# A minibinder for PAP11, swap by swap

The target is probable plastid-lipid-associated protein 11, chloroplastic (PAP11), from Arabidopsis thaliana.

Target sequence: CSIFANPAQRAKRKLLELISEEDRGLRTQKDPKKRDEIVNAIESMTVIGRSSITTDDSLSATWRLLWTTEKEQLFIIEKAGLFGTTAGDVLQVIDVNKRILNNVITFPPDGVFFVRSDIDIASPQRVNFRFNSAVLRGKNWELPLPPFGKGWFENVYMDGEIRVAKDIRGDYLIVDRAPYNWTESFV

Starting binder sequence: SPETYLEQAKELLREAKELARQAVEEDRAGNYQEALLLYFQAIWKLFRALFELELALEQETDPSRREQLERLIKELEDKIWEYLERARQLEEKLS

This is the structural model for those sequences.
């Protein structure tokens, strides 16, 4: 390993530093200049990741949210206090071979909200998804909720640690690989 | 547009009020599991409505209309707390 970080490692380090104090994006919503800095850093990662395949088996993982611009997800995180809790880890659980994606928001100690989706690989970096069901679960109860929506996201950069994505609405997502696996039957 | 978000919020609020009415009926009847789920369904609808109102407020520039939206947001938050308080009591009963 070089004693000087290569350009890719410098760009990745810069991105991670920029998002580290942003409360998964809640602080960024109030700071357009910071958002622009992060988006510029994402563009650097996009260049680095150009032409790579980011939809192979290594995409299958439990991914934890580090930062996003997606307003609805951030709203749920911000407003967890109305429910007497805080949002814990926010996850994307992907299995490419089974063609599934679960979007998960945890509310310790017992709560979870998750959305099941089917996915298909549209290109070397693009994944199409369709929501098929959603569940809100508490200590001793479970509530199915109506699913809605479909779209795509594009993994513009992925390595053994992080993934950077852009979606159909122009929102961004930065996640890392969790040190655990999440499943629906976890309780 | 602010008007679109407001109309979506109003529909969600109407649906939430009907679910809450049903939750109260089940609660009074001693059907606590059913009541619990109905309360959370209502809360979910209110939460979605709250999101729509926040979007409306972000785009609204008229001071009078902004004040109206802020009052409605407060009303929804109060309803969420009210239903959640009962739902948590029922959750404990069923534990």
């Amino acid at each position: 390993c070089s004693i000087f970080a290569n350009p890719a490692q410098r760009a990745k380090r810069k991105l991670l530093e920029l998002i580290s104090e942003e409360d998964r994006g809640l602080r960024t919503q109030k700071d357009p200049k910071k958002r622009d800095e992060i988006v510029n850093a994402i563009e650097s990662m996009t260049v680095i990741g150009r032409s790579s395949i980011t939809t192979d088996d290594s995409l299958s993982a439990t991914w934890r949210l580090l930062w996003t611009t997606e307003k609805e997800q951030l709203f749920i995180i911000e407003k967890a206090g109305l429910f007497g809790t805080t949002a814990g880890d926010v996850l994307q659980v992907i299995d490419v071979n089974k063609r599934i994606l679960n979007n998960v928001i945890t509310f310790p100690p017992d709560g979870v909200f998750f959305v099941r989706s089917d996915i298909d690989i549209a290109s070397p970096q693009r994944v199409n998804f369709r929501f098929n069901s959603a569940v809100l679960r508490g200590k001793n109860w479970e509530l199915p909720l109506p699913p809605f929506g479909k779209g795509w996201f594009e993994n513009v950069y992925m390595d053994g640690e992080i993934r950077v994505a852009k979606d159909i609405r122009g929102d961004y997502l930065i996640v890392d690989r969790a040190p655990y696996n999440w499943t629906e039957s976890f309780v | 547009s602010p008007e679109t978000y407001l109309e979506q919020a109003k529909e969600l609020l109407r649906e939430a009020k009907e679910l809450a009415r049903q939750a109260v009926e089940e609660d009074r009847a001693g059907n606590y599991q059913e009541a619990l789920l109905l309360y959370f369904q209502a809360i979910w609808k209110l939460f979605r409505a709250l999101f729509e109102l926040e979007l409306a407020l972000e785009q609204e520039t008229d001071p009078s209309r902004r004040e109206q939206l802020e009052r409605l947001i407060k009303e929804l938050e109060d309803k969420i707390w009210e239903y959640l308080e009962r739902a948590r009591q029922l959750e404990e009963k069923l534990s």

All structures and binding effects here are computed rather than measured.

## Binder helix 2 and the target's aromatic residues

Introduced into this binder, tryptophan 44 to methionine and serine 95 to tyrosine are a slight setback for predicted binding. Trp44, on helix 2, rests against target Phe113 and Leu145; methionine keeps Leu145 but trades Phe113 for Leu136. At the binder's tip, Tyr95 hydrogen-bonds to the backbone of target Asn140, while binder Glu91 loses its bond to target Trp141. Either swap could be responsible. The starting design remains the baseline, the best so far, on which each step builds.

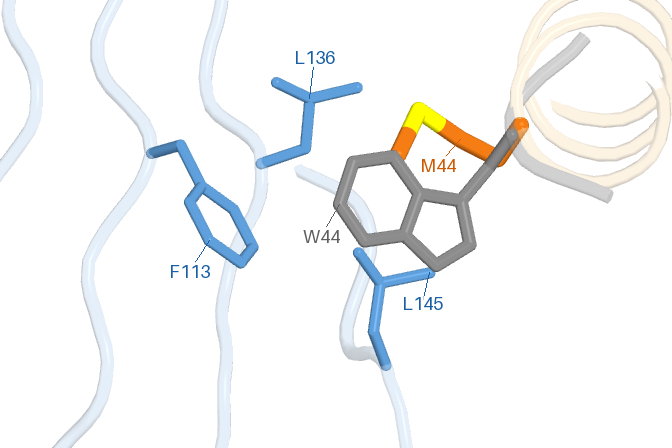
Tryptophan 44 (old side chain, gray) to methionine (new, orange), with target Phe113, Leu136 and Leu145 (blue). Only one of the repeated predictions is pictured each time, with dashes for its possible hydrogen bonds; the text counts only contacts that most of the models share.

For binding to the target, glutamine 33 to leucine with tryptophan 81 to arginine is predicted to be about neutral. Gln33 only grazes target Trp141, so leucine has little to lose. On helix 3, Arg81 leans on target Leu82 as tryptophan does, probably through its hydrocarbon stem. Neither swap is kept.

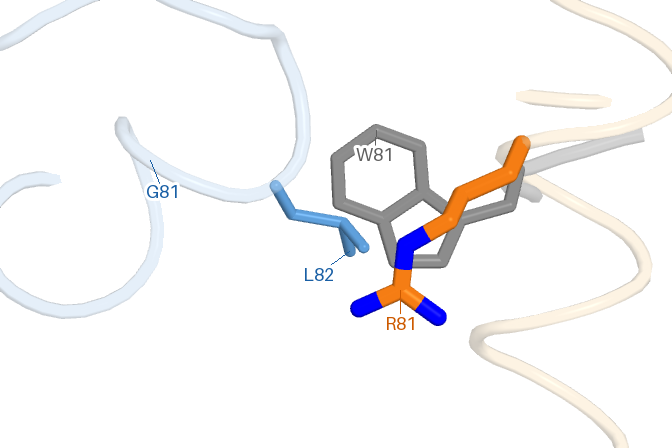
Tryptophan 81 to arginine, beside target Gly81 and Leu82.

The next step takes phenylalanine 47 to tryptophan and phenylalanine 51 to tyrosine. The predicted outcome is a large loss of affinity. In the baseline, Phe47 nestles among target Phe75, Ile76, Lys79 and Phe83, and Phe51 meets target Lys71, Glu72 and Phe75. The variant cannot be placed reliably on the target and is dropped. This helical surface may tolerate little extra bulk or polarity.

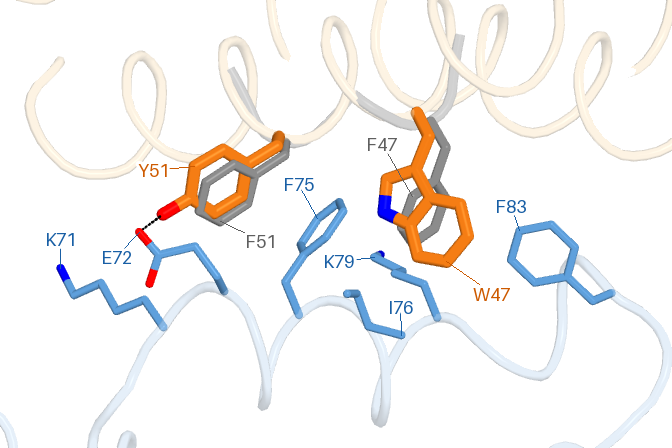
Phenylalanine 47 to tryptophan and phenylalanine 51 to tyrosine, with target Lys71, Glu72, Phe75, Ile76, Lys79 and Phe83.

## Around target Leu82 and Phe83

With tryptophan 81 to arginine and alanine 87 to leucine, predicted binding improves slightly. Arg81 preserves the contact with target Leu82, and neither residue at 87, also on helix 3, steadily touches the target. Packing shifts around target Trp141 and Leu143, but the contacts offer no clear explanation. Both swaps enter the baseline.

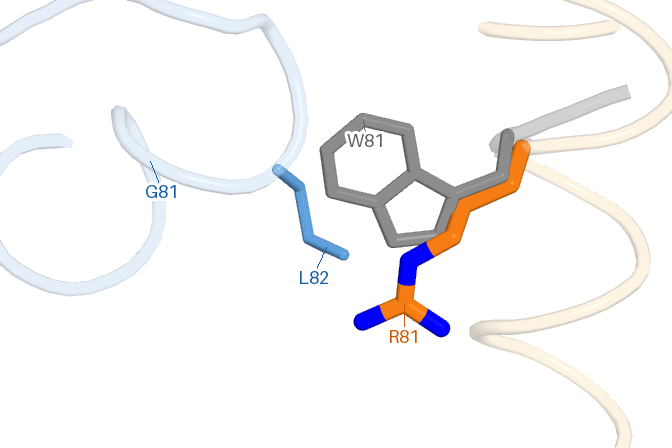
Tryptophan 81 to arginine, near target Gly81 and Leu82.

Swapping phenylalanine 47 to tryptophan and leucine 87 to alanine greatly destabilizes the modelled complex, so the baseline stands. Trp47 meets the same target residues as phenylalanine, and position 87 still meets none. Both large losses so far share Trp47, suggesting that the bigger ring fits poorly even with its neighbours retained, though neither step isolates it.

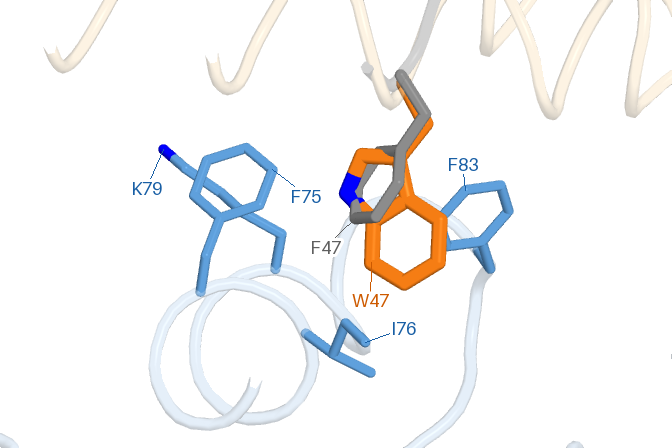
Phenylalanine 47 to tryptophan, among target Phe75, Ile76, Lys79 and Phe83.

Arginine 81 to tyrosine with leucine 87 to alanine is predicted to strengthen binding slightly. Tyrosine lies against target Leu82, a reasonable partner for a ring, and binder Leu36 and Leu37 return to target Trp141. Alanine 87 is evidently tolerated, which casts further suspicion on Trp47. This new baseline differs from the start only by Tyr81.

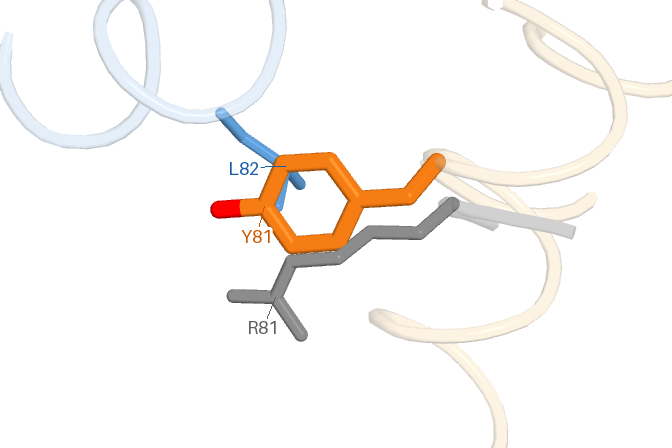
Arginine 81 to tyrosine, beside target Leu82.

## The target's Trp141 strand and binder position 81

Introduced together, leucine 37 to tyrosine and tyrosine 81 to arginine are a roughly neutral change for predicted binding. Position 37, on helix 2, leaves target Trp141 for Leu143 and Pro144, while Arg81 holds on to target Leu82. One nonpolar contact seems to substitute for another, and the baseline stays.

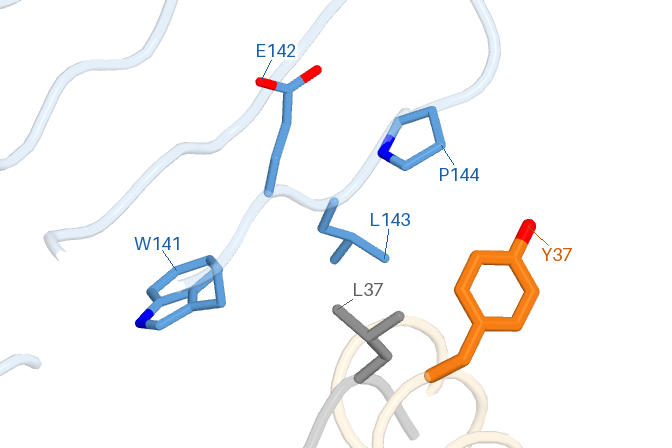
Leucine 37 to tyrosine, with target Trp141, Glu142, Leu143 and Pro144.

For modelled binding, lysine 45 to glutamine with tyrosine 81 to arginine is essentially neutral, and neither is adopted. Neither side chain at 45 engages the target, so its charge probably matters little. The contact between position 81 and target Leu82 again survives.

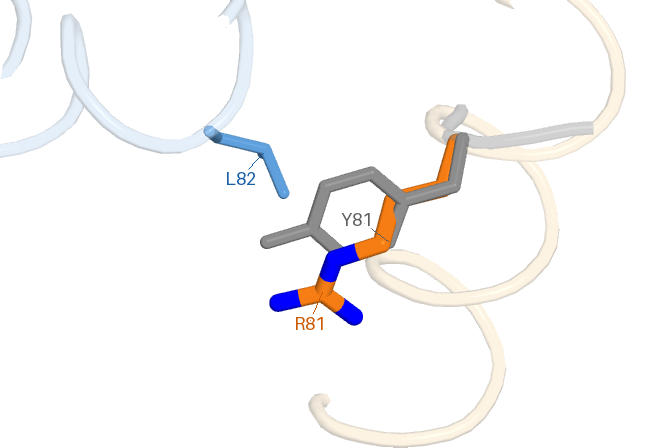
Tyrosine 81 to arginine, beside target Leu82.

For phenylalanine 40 to glycine and glutamine 41 to leucine, the predicted outcome is little change in affinity. Glycine gives up the ring that lies on target Trp141, and binder Leu36 and Leu37 lose that partner too. Leu41, like glutamine, touches target Leu143. Its greasier side chain may compensate, or this packing may simply contribute little. The baseline is retained.

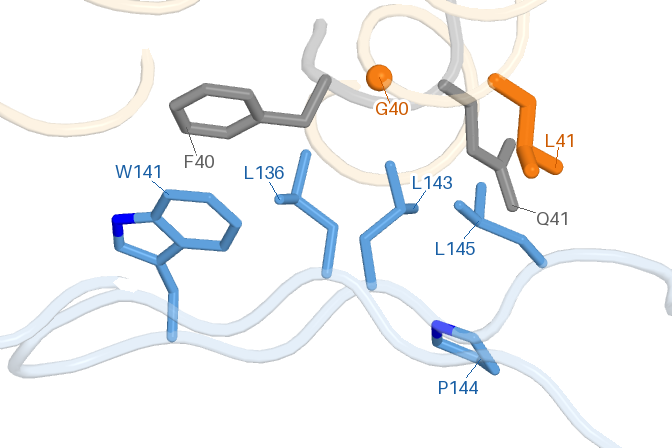
Phenylalanine 40 to glycine and glutamine 41 to leucine, with target Leu136, Trp141, Leu143, Pro144 and Leu145.

With glutamine 33 to arginine and tyrosine 81 to arginine, predicted binding holds about steady. Arg33 merely brushes target Asn140 and Trp141, and Arg81 stays on target Leu82. Contacts appear elsewhere, including a salt bridge from binder Glu92 to target Lys139, but added contacts need not mean a better design. Neither swap is kept.

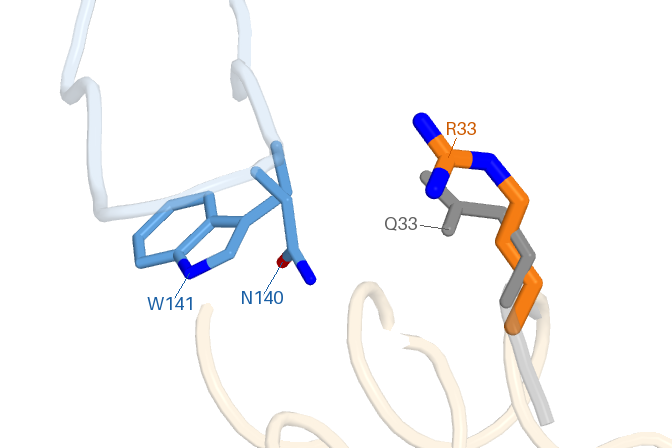
Glutamine 33 to arginine, near target Asn140 and Trp141.

## The charged edges: target Lys71, Glu72 and Lys139

Swapping arginine 48 to tyrosine and tyrosine 81 to arginine slightly stabilizes the modelled complex. Arg48, on helix 2, has no lasting partner, whereas tyrosine lies against target Glu72 and hydrogen-bonds to it. Arg81 only skims target Leu82 and has accompanied several neutral steps, so Tyr48 is the likelier contributor. Both join the baseline.

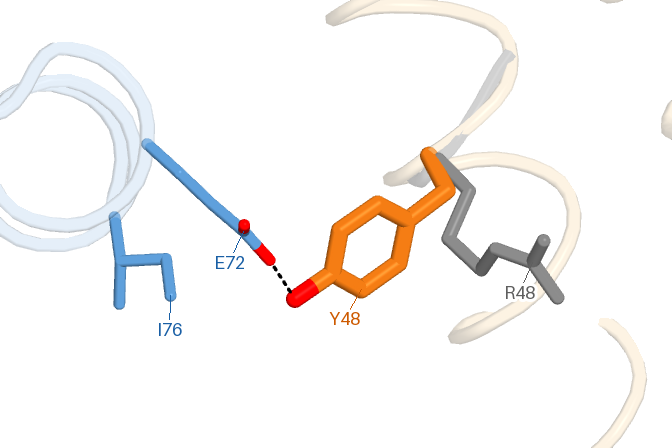
Arginine 48 to tyrosine, with target Glu72 and Ile76.

Introduced into this baseline, tyrosine 48 to arginine and glutamate 91 to tyrosine are a setback for predicted binding and are discarded. Arg48 abandons target Glu72. Glu91, on helix 3, hydrogen-bonds to target Trp141 and the backbone of Lys139, whereas tyrosine bonds to target Asn140 instead. Losing either polar anchor could contribute.

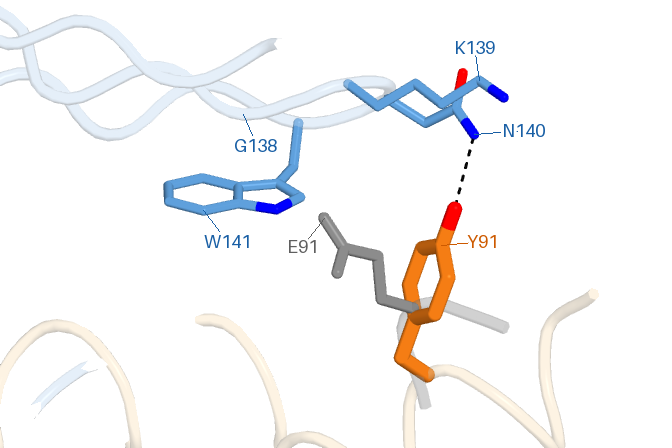
Glutamate 91 to tyrosine, with target Gly138, Lys139, Asn140 and Trp141.

For binding to the target, tyrosine 48 to arginine with leucine 55 to tryptophan is predicted to be strongly detrimental. The hold on target Glu72 goes again. On helix 2, Trp55 presses on target Lys71, which leucine hardly reaches, and binder Glu58 loses its salt bridge to that lysine. Disturbing both neighbouring charges may explain the drop, but the swaps cannot be separated. The baseline stands.

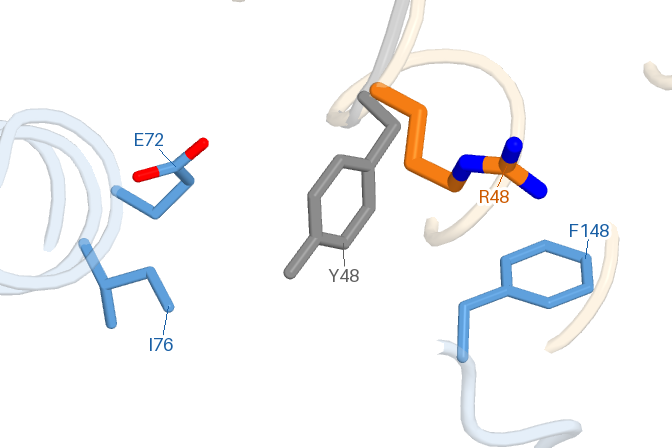
Tyrosine 48 to arginine, with target Glu72, Ile76 and Phe148.

## Both binder helices along the target's helical face

The next step combines valine 24 to lysine, leucine 38 to lysine, tyrosine 48 to methionine, leucine 84 to methionine and arginine 88 to tyrosine. The predicted outcome is a gain of affinity, and all are carried forward. Positions 24 and 38 have no steady target partner before or after, and Met48 loses target Glu72. On helix 3, Met84 rests on target Phe83 and Tyr88 hydrogen-bonds to its backbone, just as their predecessors do. These contacts do not explain the gain, and no single swap can claim it.

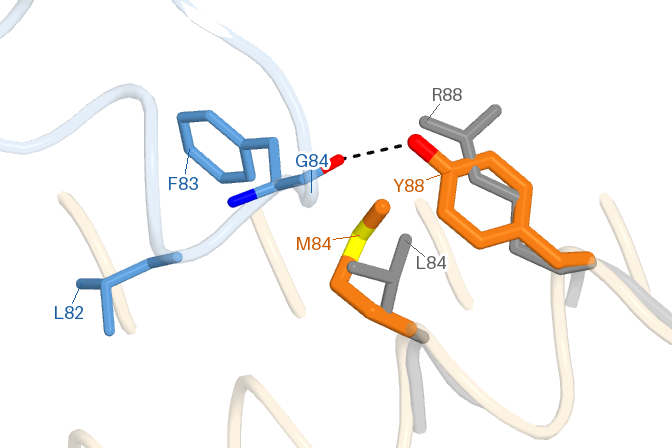
Leucine 84 to methionine and arginine 88 to tyrosine, with target Leu82, Phe83 and Gly84.

With phenylalanine 51 to aspartate and glutamate 77 to threonine, predicted binding weakens sharply, and both are rejected. No dependable arrangement of the complex emerges, so only the old contacts offer clues. Aspartate removes a ring from target Phe75 and would put negative charge near target Glu72. Threonine, on helix 3, cannot reproduce Glu77's salt bridge to target Lys79. Either could be costly.

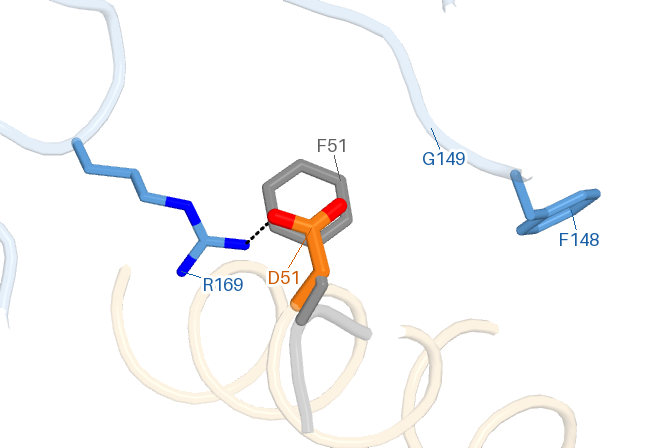
Phenylalanine 51 to aspartate, with the old binder laid onto the new pose, near target Phe148, Gly149 and Arg169.

Swapping methionine 48 to tryptophan and leucine 55 to glutamate stabilizes the modelled complex, giving a new baseline. Where methionine makes no steady contact, Trp48 spreads across target Glu72 and Ile76. Glu55 turns a glancing touch on target Lys71 into a salt bridge. Broader packing and complementary charge plausibly both help.

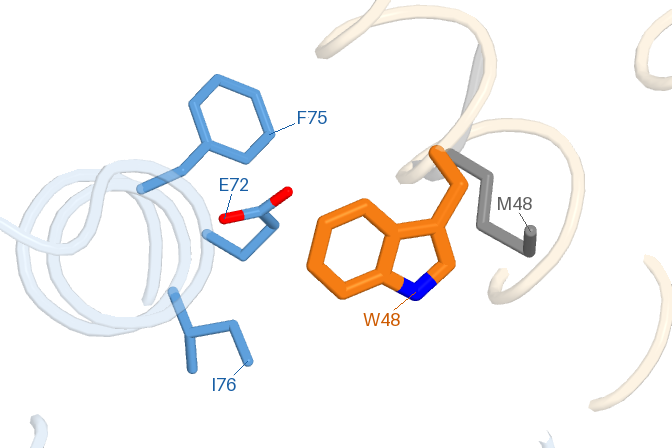
Methionine 48 to tryptophan, with target Glu72, Phe75 and Ile76.

Glutamate 55 to tryptophan, made alone, is predicted to leave binding about unchanged and is not kept. The ring lies against target Lys71 in place of the salt bridge, so that bridge seems replaceable. Trp55 is therefore not always harmful: the earlier loss alongside Arg48 probably depends on the surrounding sequence.

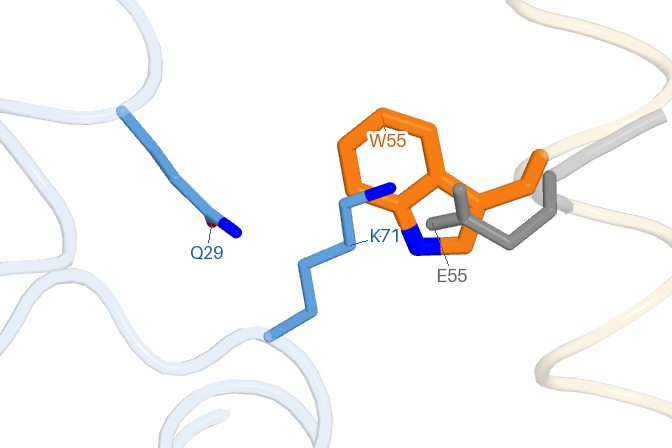
Glutamate 55 to tryptophan, with target Gln29 and Lys71.

## The whole interface

The best design is the baseline carrying Trp48 and Glu55, along with Lys24, Lys38, Arg81, Met84 and Tyr88. It is predicted to bind far better than the start, through a confidently modelled interface.

Final binder sequence: SPETYLEQAKELLREAKELARQAKEEDRAGNYQEALLKYFQAIWKLFWALFELEEALEQETDPSRREQLERLIKELEDKIREYMERAYQLEEKLS

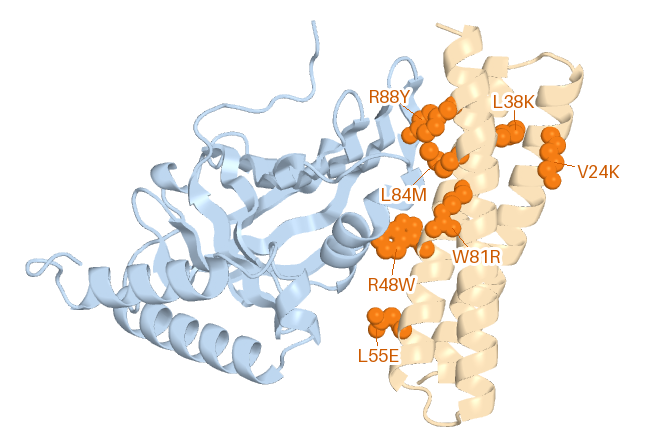
The final complex, with the target pale blue, the binder pale orange and side chains that differ from the start as orange spheres.

The predictions favor an aromatic face on binder helix 2 against target Phe75, Ile76 and Phe83. Phenylalanines at 47 and 51 appear to carry it, and a broad ring at 48 extends it over target Glu72. Beside them, the best design keeps Trp44 on target Phe113 and Leu145, and a nonpolar side chain at 84 on target Phe83.

Around that core, the favored design pairs binder glutamates 55, 77 and 92 with target Lys71, Lys79 and Lys139, respectively, and keeps Glu91 hydrogen-bonded to target Trp141. Position 55 can also take tryptophan in this setting, position 81 accepts arginine or an aromatic ring, and positions 33, 37, 40, 41 and 45 tolerate the swaps tried.

The predictions argue most clearly against enlarging binder Phe47 to tryptophan. They also disfavor designs that make position 51 more polar, remove Glu77 or Glu91, or return 48 to arginine, although each of these warnings comes from paired swaps.